Scientist: How does a binder cover an exposed, aromatic helix face while also satisfying an acidic side chain at its edge? That is the problem at this site on trafficking protein particle complex subunit 2-like protein from Parabasalia.

The target sequence is: MFAVIGSNNLLFSLEMPSIDPSAADKMYQYQFMLYSSLDALDFSDPTAFHECIDTVDSNNISAYVTAGKTVFLLVHPRKKSDSIKKFFKHVHKAYTELLMNPFYQVGSIIENEKFKNTVLECSNLITG

The starting design, a 67-residue minibinder, is: SMMRMVSILKEAFKNRDARVVIMLDIVEKSGDRSLLKQLLYYLKRKASEYPPEIVEIVKEFIKIANN

Structure prediction before any mutation:
Amino acid sequence: MFAVIGSNNLLFSLEMPSIDPSAADKMYQYQFMLYSSLDALDFSDPTAFHECIDTVDSNNISAYVTAGKTVFLLVHPRKKSDSIKKFFKHVHKAYTELLMNPFYQVGSIIENEKFKNTVLECSNLITG
Amino acid sequence: SMMRMVSILKEAFKNRDARVVIMLDIVEKSGDRSLLKQLLYYLKRKASEYPPEIVEIVKEFIKIANN
Repeated sequence: MFAVIGSNNLLFSLEMPSIDPSAADKMYQYQFMLYSSLDALDFSDPTAFHECIDTVDSNNISAYVTAGKTVFLLVHPRKKSDSIKKFFKHVHKAYTELLMNPFYQVGSIIENEKFKNTVLECSNLITG
Repeated sequence: SMMRMVSILKEAFKNRDARVVIMLDIVEKSGDRSLLKQLLYYLKRKASEYPPEIVEIVKEFIKIANN
């Protein structure tokens, strides 16, 4: 599961069965753990990429903190750190392009189809 | 019952912690008693952030959930 969380609200979520085929059966468990895992982040820390902030079963939760303090979260079955970092960097680029849209208000729910399709395409970068 | 505990907790946290209310909604939609127990222990770990009366509710619900 991939999620975007801003100011304690869920802006975007997408199940990724290609990296975790059982993710659909665990949707609520993953959503719960994503919110609880935010306590592990220190927003005074300038580090964007966090390889593992929490675990759920055999999965890691990785995080990417943007300069605006929007948090990208990924639940994955311990995929390679470099591939997760590449995924986040490509998604972050797509997110910054979304922010350039004058009709999108920062902190609102992301309903943009181009962003969703980019996240799905970028999921192919995640290897293990 | 589980749904009664969720309802009481939602009211207690309604204007105090939006993240907790969202997590309670997830527990409610799931119907998963194990997630409720996980949430109760999460709240206990953060007890210093909440008024004593809320912390006592959490402790009481943990006792019920363990029986």

Colleague: The target presents the rings of Y28, F32 and Y35, with D39 further along and N8 in a nearby loop. The binder meets them with helices 2 and 3. Every structure and outcome we discuss is a computed prediction, unverified by measurement.

Scientist: The starting design is the current lead. The first step is F13L, in binder helix 1, where F13 has no lasting target contact. Is predicted binding up, down or flat?

Colleague: Flat, so the mutation is not kept. Leucine doesn't engage the target either. Binder R19 loses its hydrogen bond to target N8, at no apparent cost.

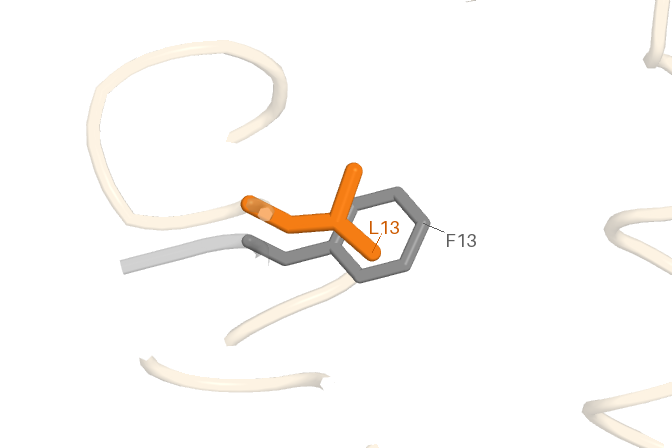
F13L, with the old side chain gray and the new one orange; target residues, blue in close-ups, are too distant to appear. Here and below, any dashes link polar atoms that lie close in one sampled model; some don't hold up in repeat predictions, and the text doesn't count them.

Scientist: I64E changes a helix 4 residue that also lacks a regular target partner. Briefly, what does it do to binding?

Colleague: It leaves modelled binding as is, and the current lead stands. The glutamate finds no partner, and the same hydrogen bond to target N8 disappears.

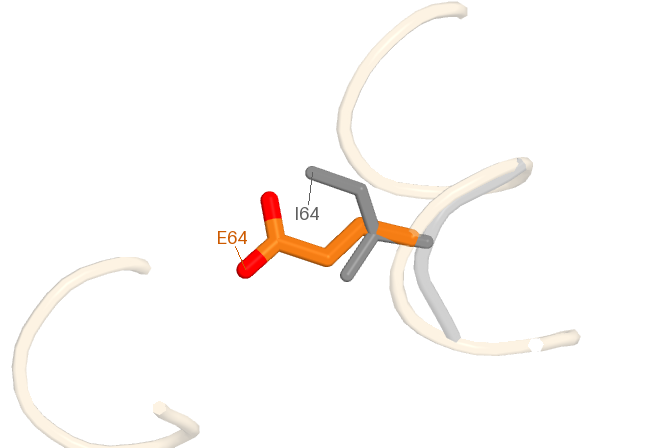
I64E, with the old binder laid onto the new pose and no target residue near enough to draw.

Scientist: M23S and L39I come together. Binder M23, in helix 2, lies against target F32, Y35 and S36, while binder L39, in helix 3, touches that same F32. Is affinity gained or lost?

Colleague: Much predicted affinity is lost, and no reliable bound arrangement emerges. Serine may leave the target's rings uncovered, or beta-branched isoleucine may fit poorly, but their effects can't be separated. Neither is kept.

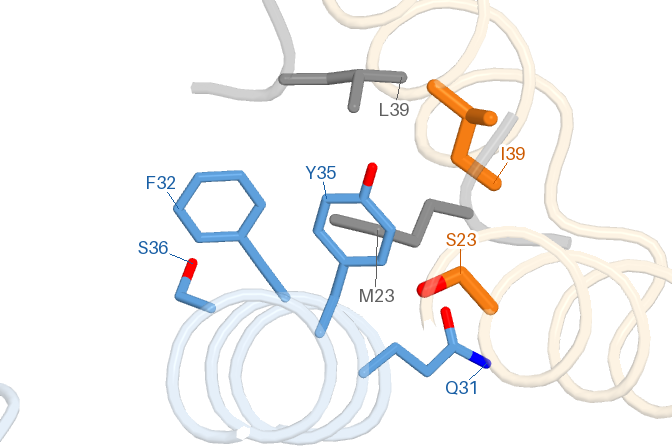
M23S and L39I beside target Q31, F32, Y35 and S36.

Scientist: M23W alone replaces that methionine over target F32, Y35 and S36. Up, down or flat?

Colleague: Far down in the prediction, so methionine stays. The binder's placement becomes uncertain. This spot probably suits a flexible hydrophobic chain that can mould around the rings better than a bulky, rigid indole.

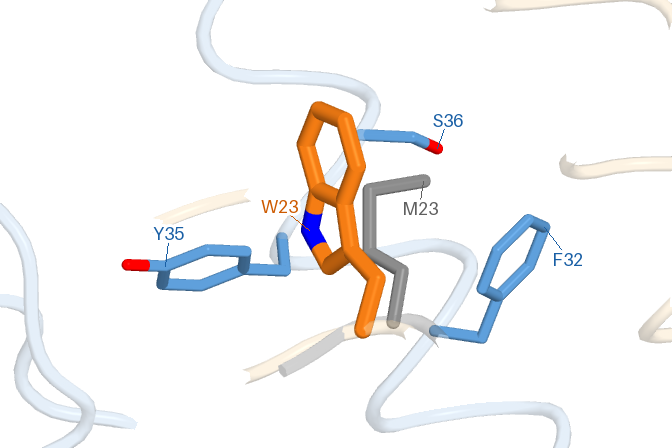
M23W with target F32, Y35 and S36.

Scientist: Binder L35, in helix 3, rests against target Y28, Q29 and F32. How does L35N change binding?

Colleague: It severely erodes predicted binding and is dropped. No dependable pose remains to inspect, but a polar amide would plausibly pay to shed water where leucine offers a nonpolar surface.

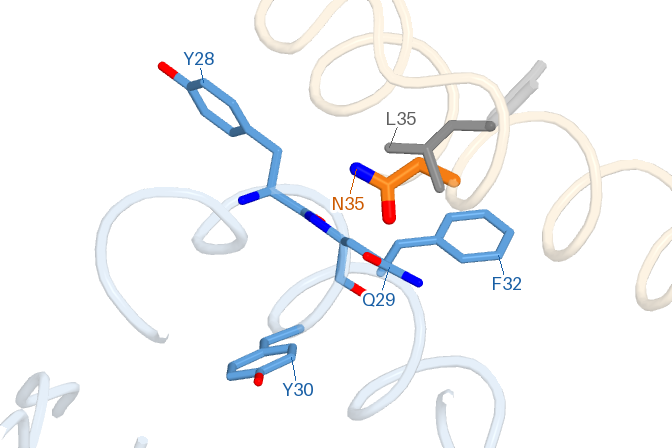
L35N laid onto the earlier design's pose, with target Y28, Q29, Y30 and F32.

Scientist: Further along helix 3, binder K46 forms a salt bridge with target D39. Does K46D gain or lose affinity?

Colleague: It is predicted to lose a great deal, and the current lead is unchanged. The model cannot settle on how the two proteins meet. The likely cause is charge reversal, which turns an attraction to target D39 into repulsion between two acids.

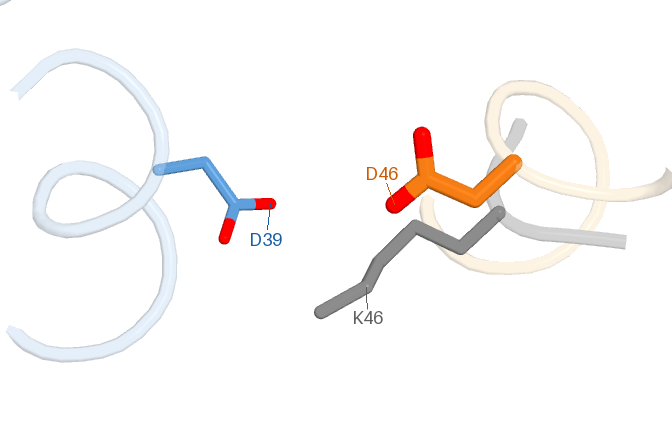
K46D with target D39.

Scientist: K29Y replaces a helix 2 lysine lying against target Y28. Which way does binding go?

Colleague: Sharply down, by prediction, so lysine stays. The docking becomes unclear. Lysine's slender carbon chain may lie along the target ring where a second ring cannot fit.

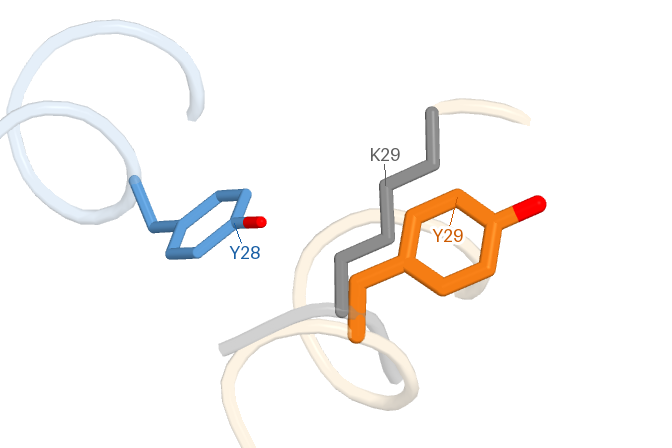
K29Y next to target Y28.

Scientist: Next are S30A, in helix 2, and Q38A, in helix 3. The serine touches target Y28 and the glutamine target F32. What is the effect?

Colleague: The pair erodes computed binding, and both are discarded. Each alanine still touches the same ring as before, while binder R19 loses its hydrogen bond to target N8. That bond also vanishes in neutral steps, so the contacts don't explain the decline or single out either mutation.

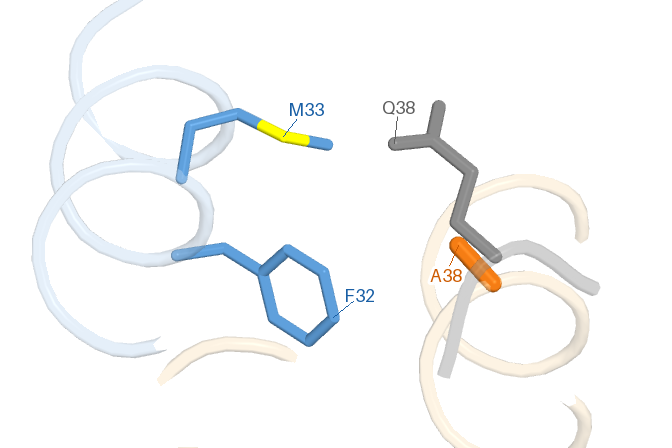
Q38A with target F32 and M33.

Scientist: I22A shortens a helix 2 residue that contacts target N8 and Y35. Is affinity gained or lost relative to the current lead?

Colleague: It gains predicted affinity and becomes the current lead. Alanine keeps the contact with target Y35 but no longer reaches N8. Perhaps isoleucine crowds that polar loop residue, and alanine also favors a helix.

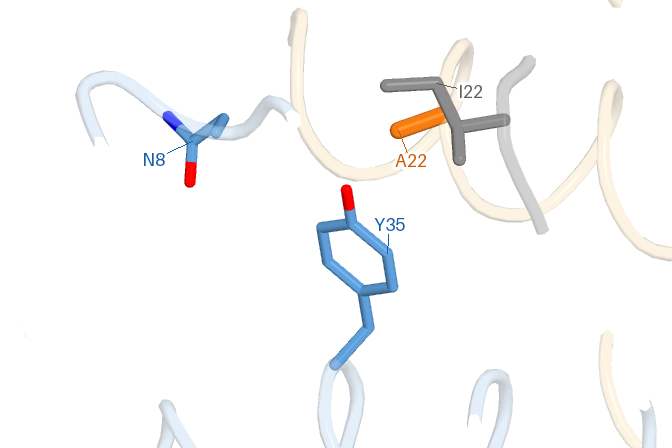
I22A with target N8 and Y35.

Scientist: A22P then replaces that alanine against target Y35. Up, down or flat?

Colleague: Far down in the model, so alanine is carried forward. Proline still touches target Y35, though the hydrogen bond from binder R19 to target N8 goes. Lacking a backbone amide hydrogen, proline probably distorts helix 2.

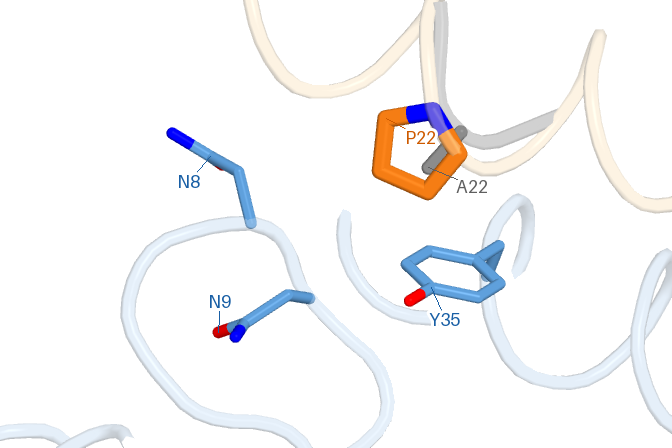
A22P with target N8, N9 and Y35.

Scientist: Q38K puts a positive charge in place of the binder glutamine beside target F32. How does binding change?

Colleague: Predicted binding stays about as it is, so this step is not adopted. Lysine keeps the contact with target F32. Both side chains have a carbon stem before their polar tip, which may serve the ring equally well.

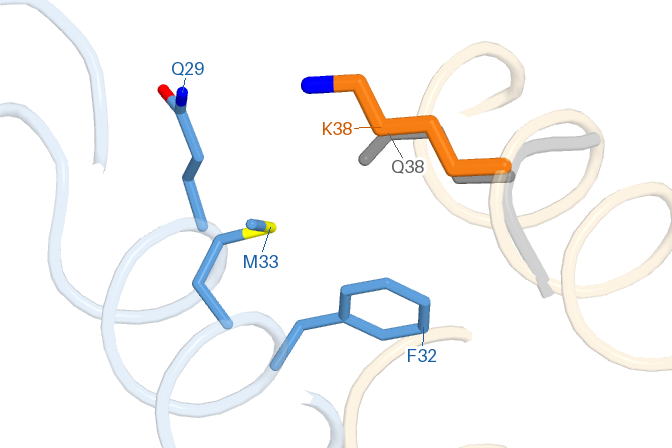
Q38K with target Q29, F32 and M33.

Scientist: Now Q38K is paired with E56K. Binder Q38 touches target F32, while binder E56, in helix 4, has no consistent contact across the interface. Does the pair gain or lose affinity?

Colleague: It gains modelled affinity, and both mutations join I22A in the current lead. Binder K38 lies against target F32 and K56 finds no regular partner, while binder R19 stops nestling against target N8. These contacts don't account for the gain. Since Q38K alone is neutral, E56K appears to matter, either by itself or in combination. A more positive overall charge might help, but that is conjecture.

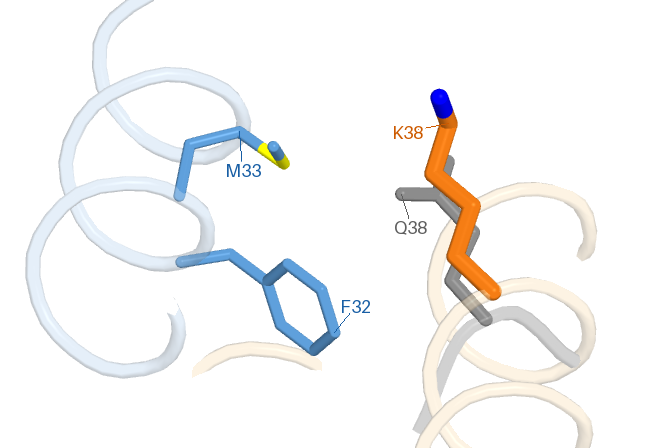
Q38K with target F32 and M33.

Scientist: K46Y swaps the binder lysine that pairs with target D39 for a tyrosine. Is binding up, down or flat?

Colleague: Predicted binding is steeply down, and lysine is retained. Tyrosine makes a hydrogen bond to target D39, and binder R19 settles back against target N8, but the salt bridge is gone. Together with K46D, this suggests that the position needs a positive charge, for which a neutral hydroxyl is a poor substitute.

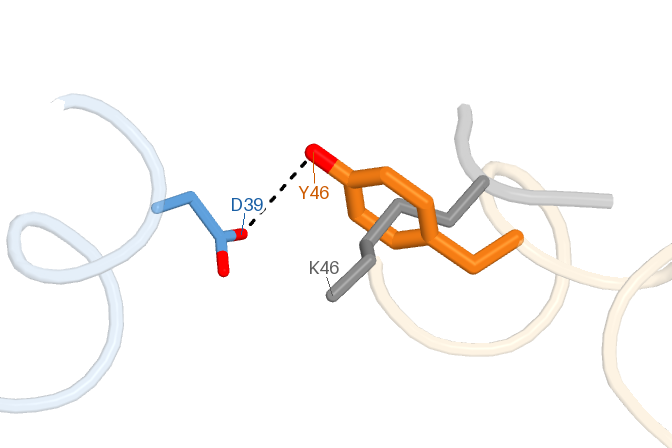
K46Y with target D39.

Scientist: S30L enlarges the helix 2 serine next to target Y28. What does that do to binding?

Colleague: It greatly erodes computed binding, so serine remains. Leucine reaches target Y28 and Q29, and binder K29 gains a hydrogen bond to target Y28. Meanwhile, binder L35 loses its contacts with both of those target residues. The added bulk seems to displace L35, so the new contacts probably come at the expense of more valuable ones.

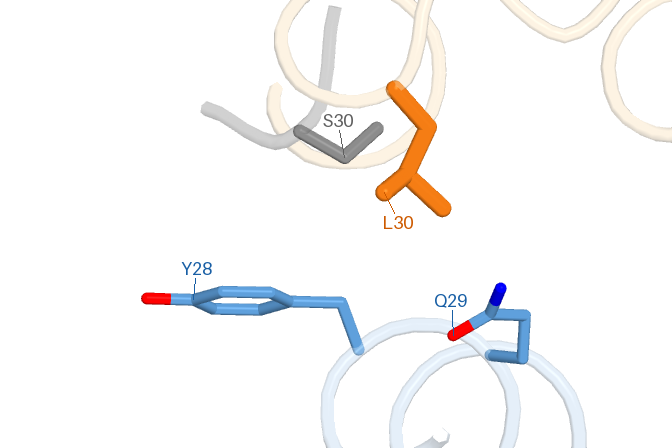
S30L with target Y28 and Q29.

Scientist: L39A trims the helix 3 leucine that meets target F32. Is affinity gained or lost?

Colleague: Gained, according to the prediction, and L39A enters the current lead. Alanine still touches target F32. A methyl group may be enough here, letting the ring sit more comfortably between the two binder helices, though the unchanged contact doesn't establish that.

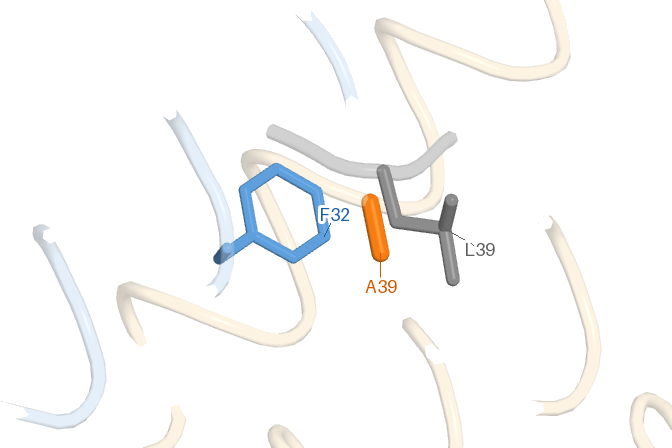
L39A with target F32.

Scientist: Binder Y42, in helix 3, lies over target S36 and D39 and forms a hydrogen bond to that aspartate. With Y42F, is binding up, down or flat?

Colleague: Down in the model, so tyrosine is kept. Phenylalanine covers the same two residues, and binder R19 picks up a contact with target Y35, but the hydrogen bond to target D39 is lost. The two side chains differ only by a hydroxyl, which makes that bond the likely explanation.

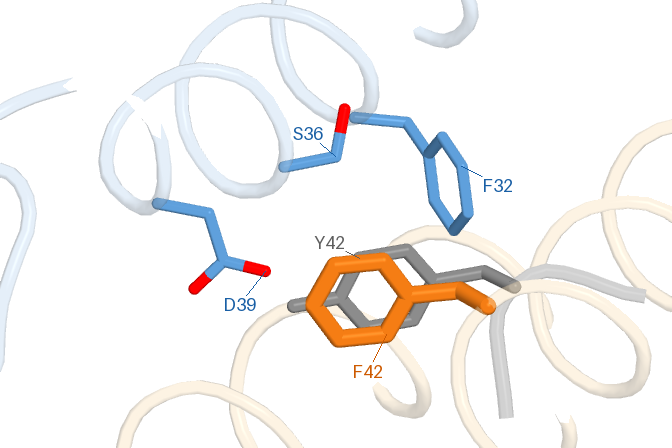
Y42F with target F32, S36 and D39.

Scientist: R16V, in a binder loop, comes with E60K, in helix 4. Neither original residue keeps in touch with the target. How do they change binding?

Colleague: They leave expected binding much as it is, and neither is carried forward. The new side chains also lack lasting partners, and binder R19 gains a contact with target Y35 without evident benefit. Both positions probably lie too far from the interface to matter much, although opposing effects could cancel.

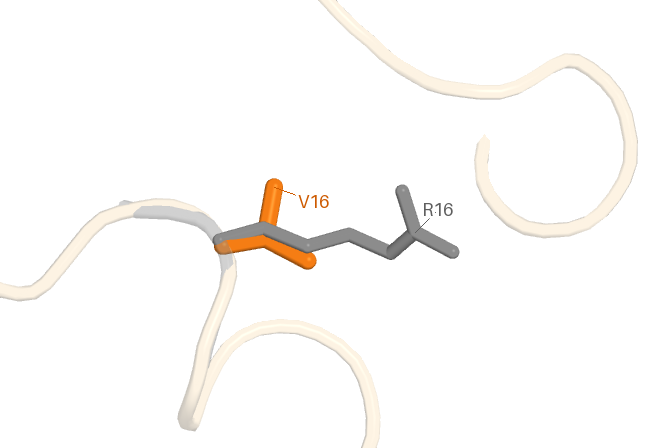
R16V, with no target residue close enough to be shown.

Scientist: Which design comes out best overall?

Colleague: The one carrying I22A, Q38K, L39A and E56K. It is predicted to bind far better than the starting design, and its interface is modelled with confidence. Neither new lysine is among its lasting contacts with the target.

Its sequence is: SMMRMVSILKEAFKNRDARVVAMLDIVEKSGDRSLLKKALYYLKRKASEYPPEIVKIVKEFIKIANN

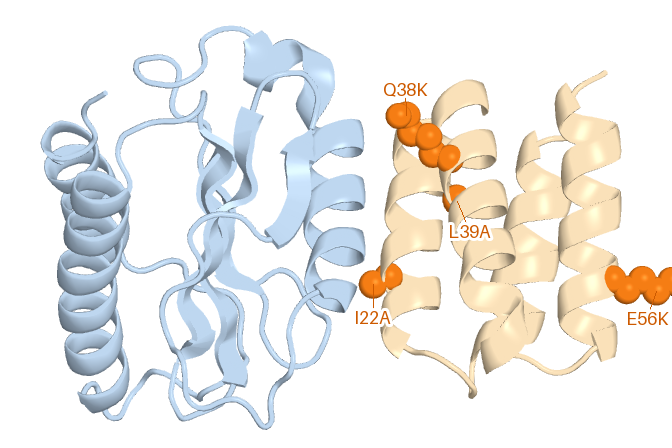
The whole final complex, with the target pale blue, the binder pale orange and the side chains that differ from the start as orange spheres.

Scientist: So what does this target want from a binder?

Colleague: The predictions favor a closely fitted nonpolar surface over target Y28, F32 and Y35. On the binder, that means flexible M23 and aliphatic L35, alongside I26 and V27, which touch the rings but are never varied here. Around them, alanine is preferred at 22 and 39, a small serine at 30 and a slender lysine at 29.

At the acidic edge, the predictions favor surrounding target D39 with a positive charge from binder K46 and a hydroxyl from Y42. Binder R19, also unvaried, adds another salt bridge there and reaches target N8.

They argue against tryptophan at binder position 23, tyrosine at 29, leucine at 30, a polar amide at 35 and proline at 22, and against removing the hydroxyl at 42 or the positive charge at 46.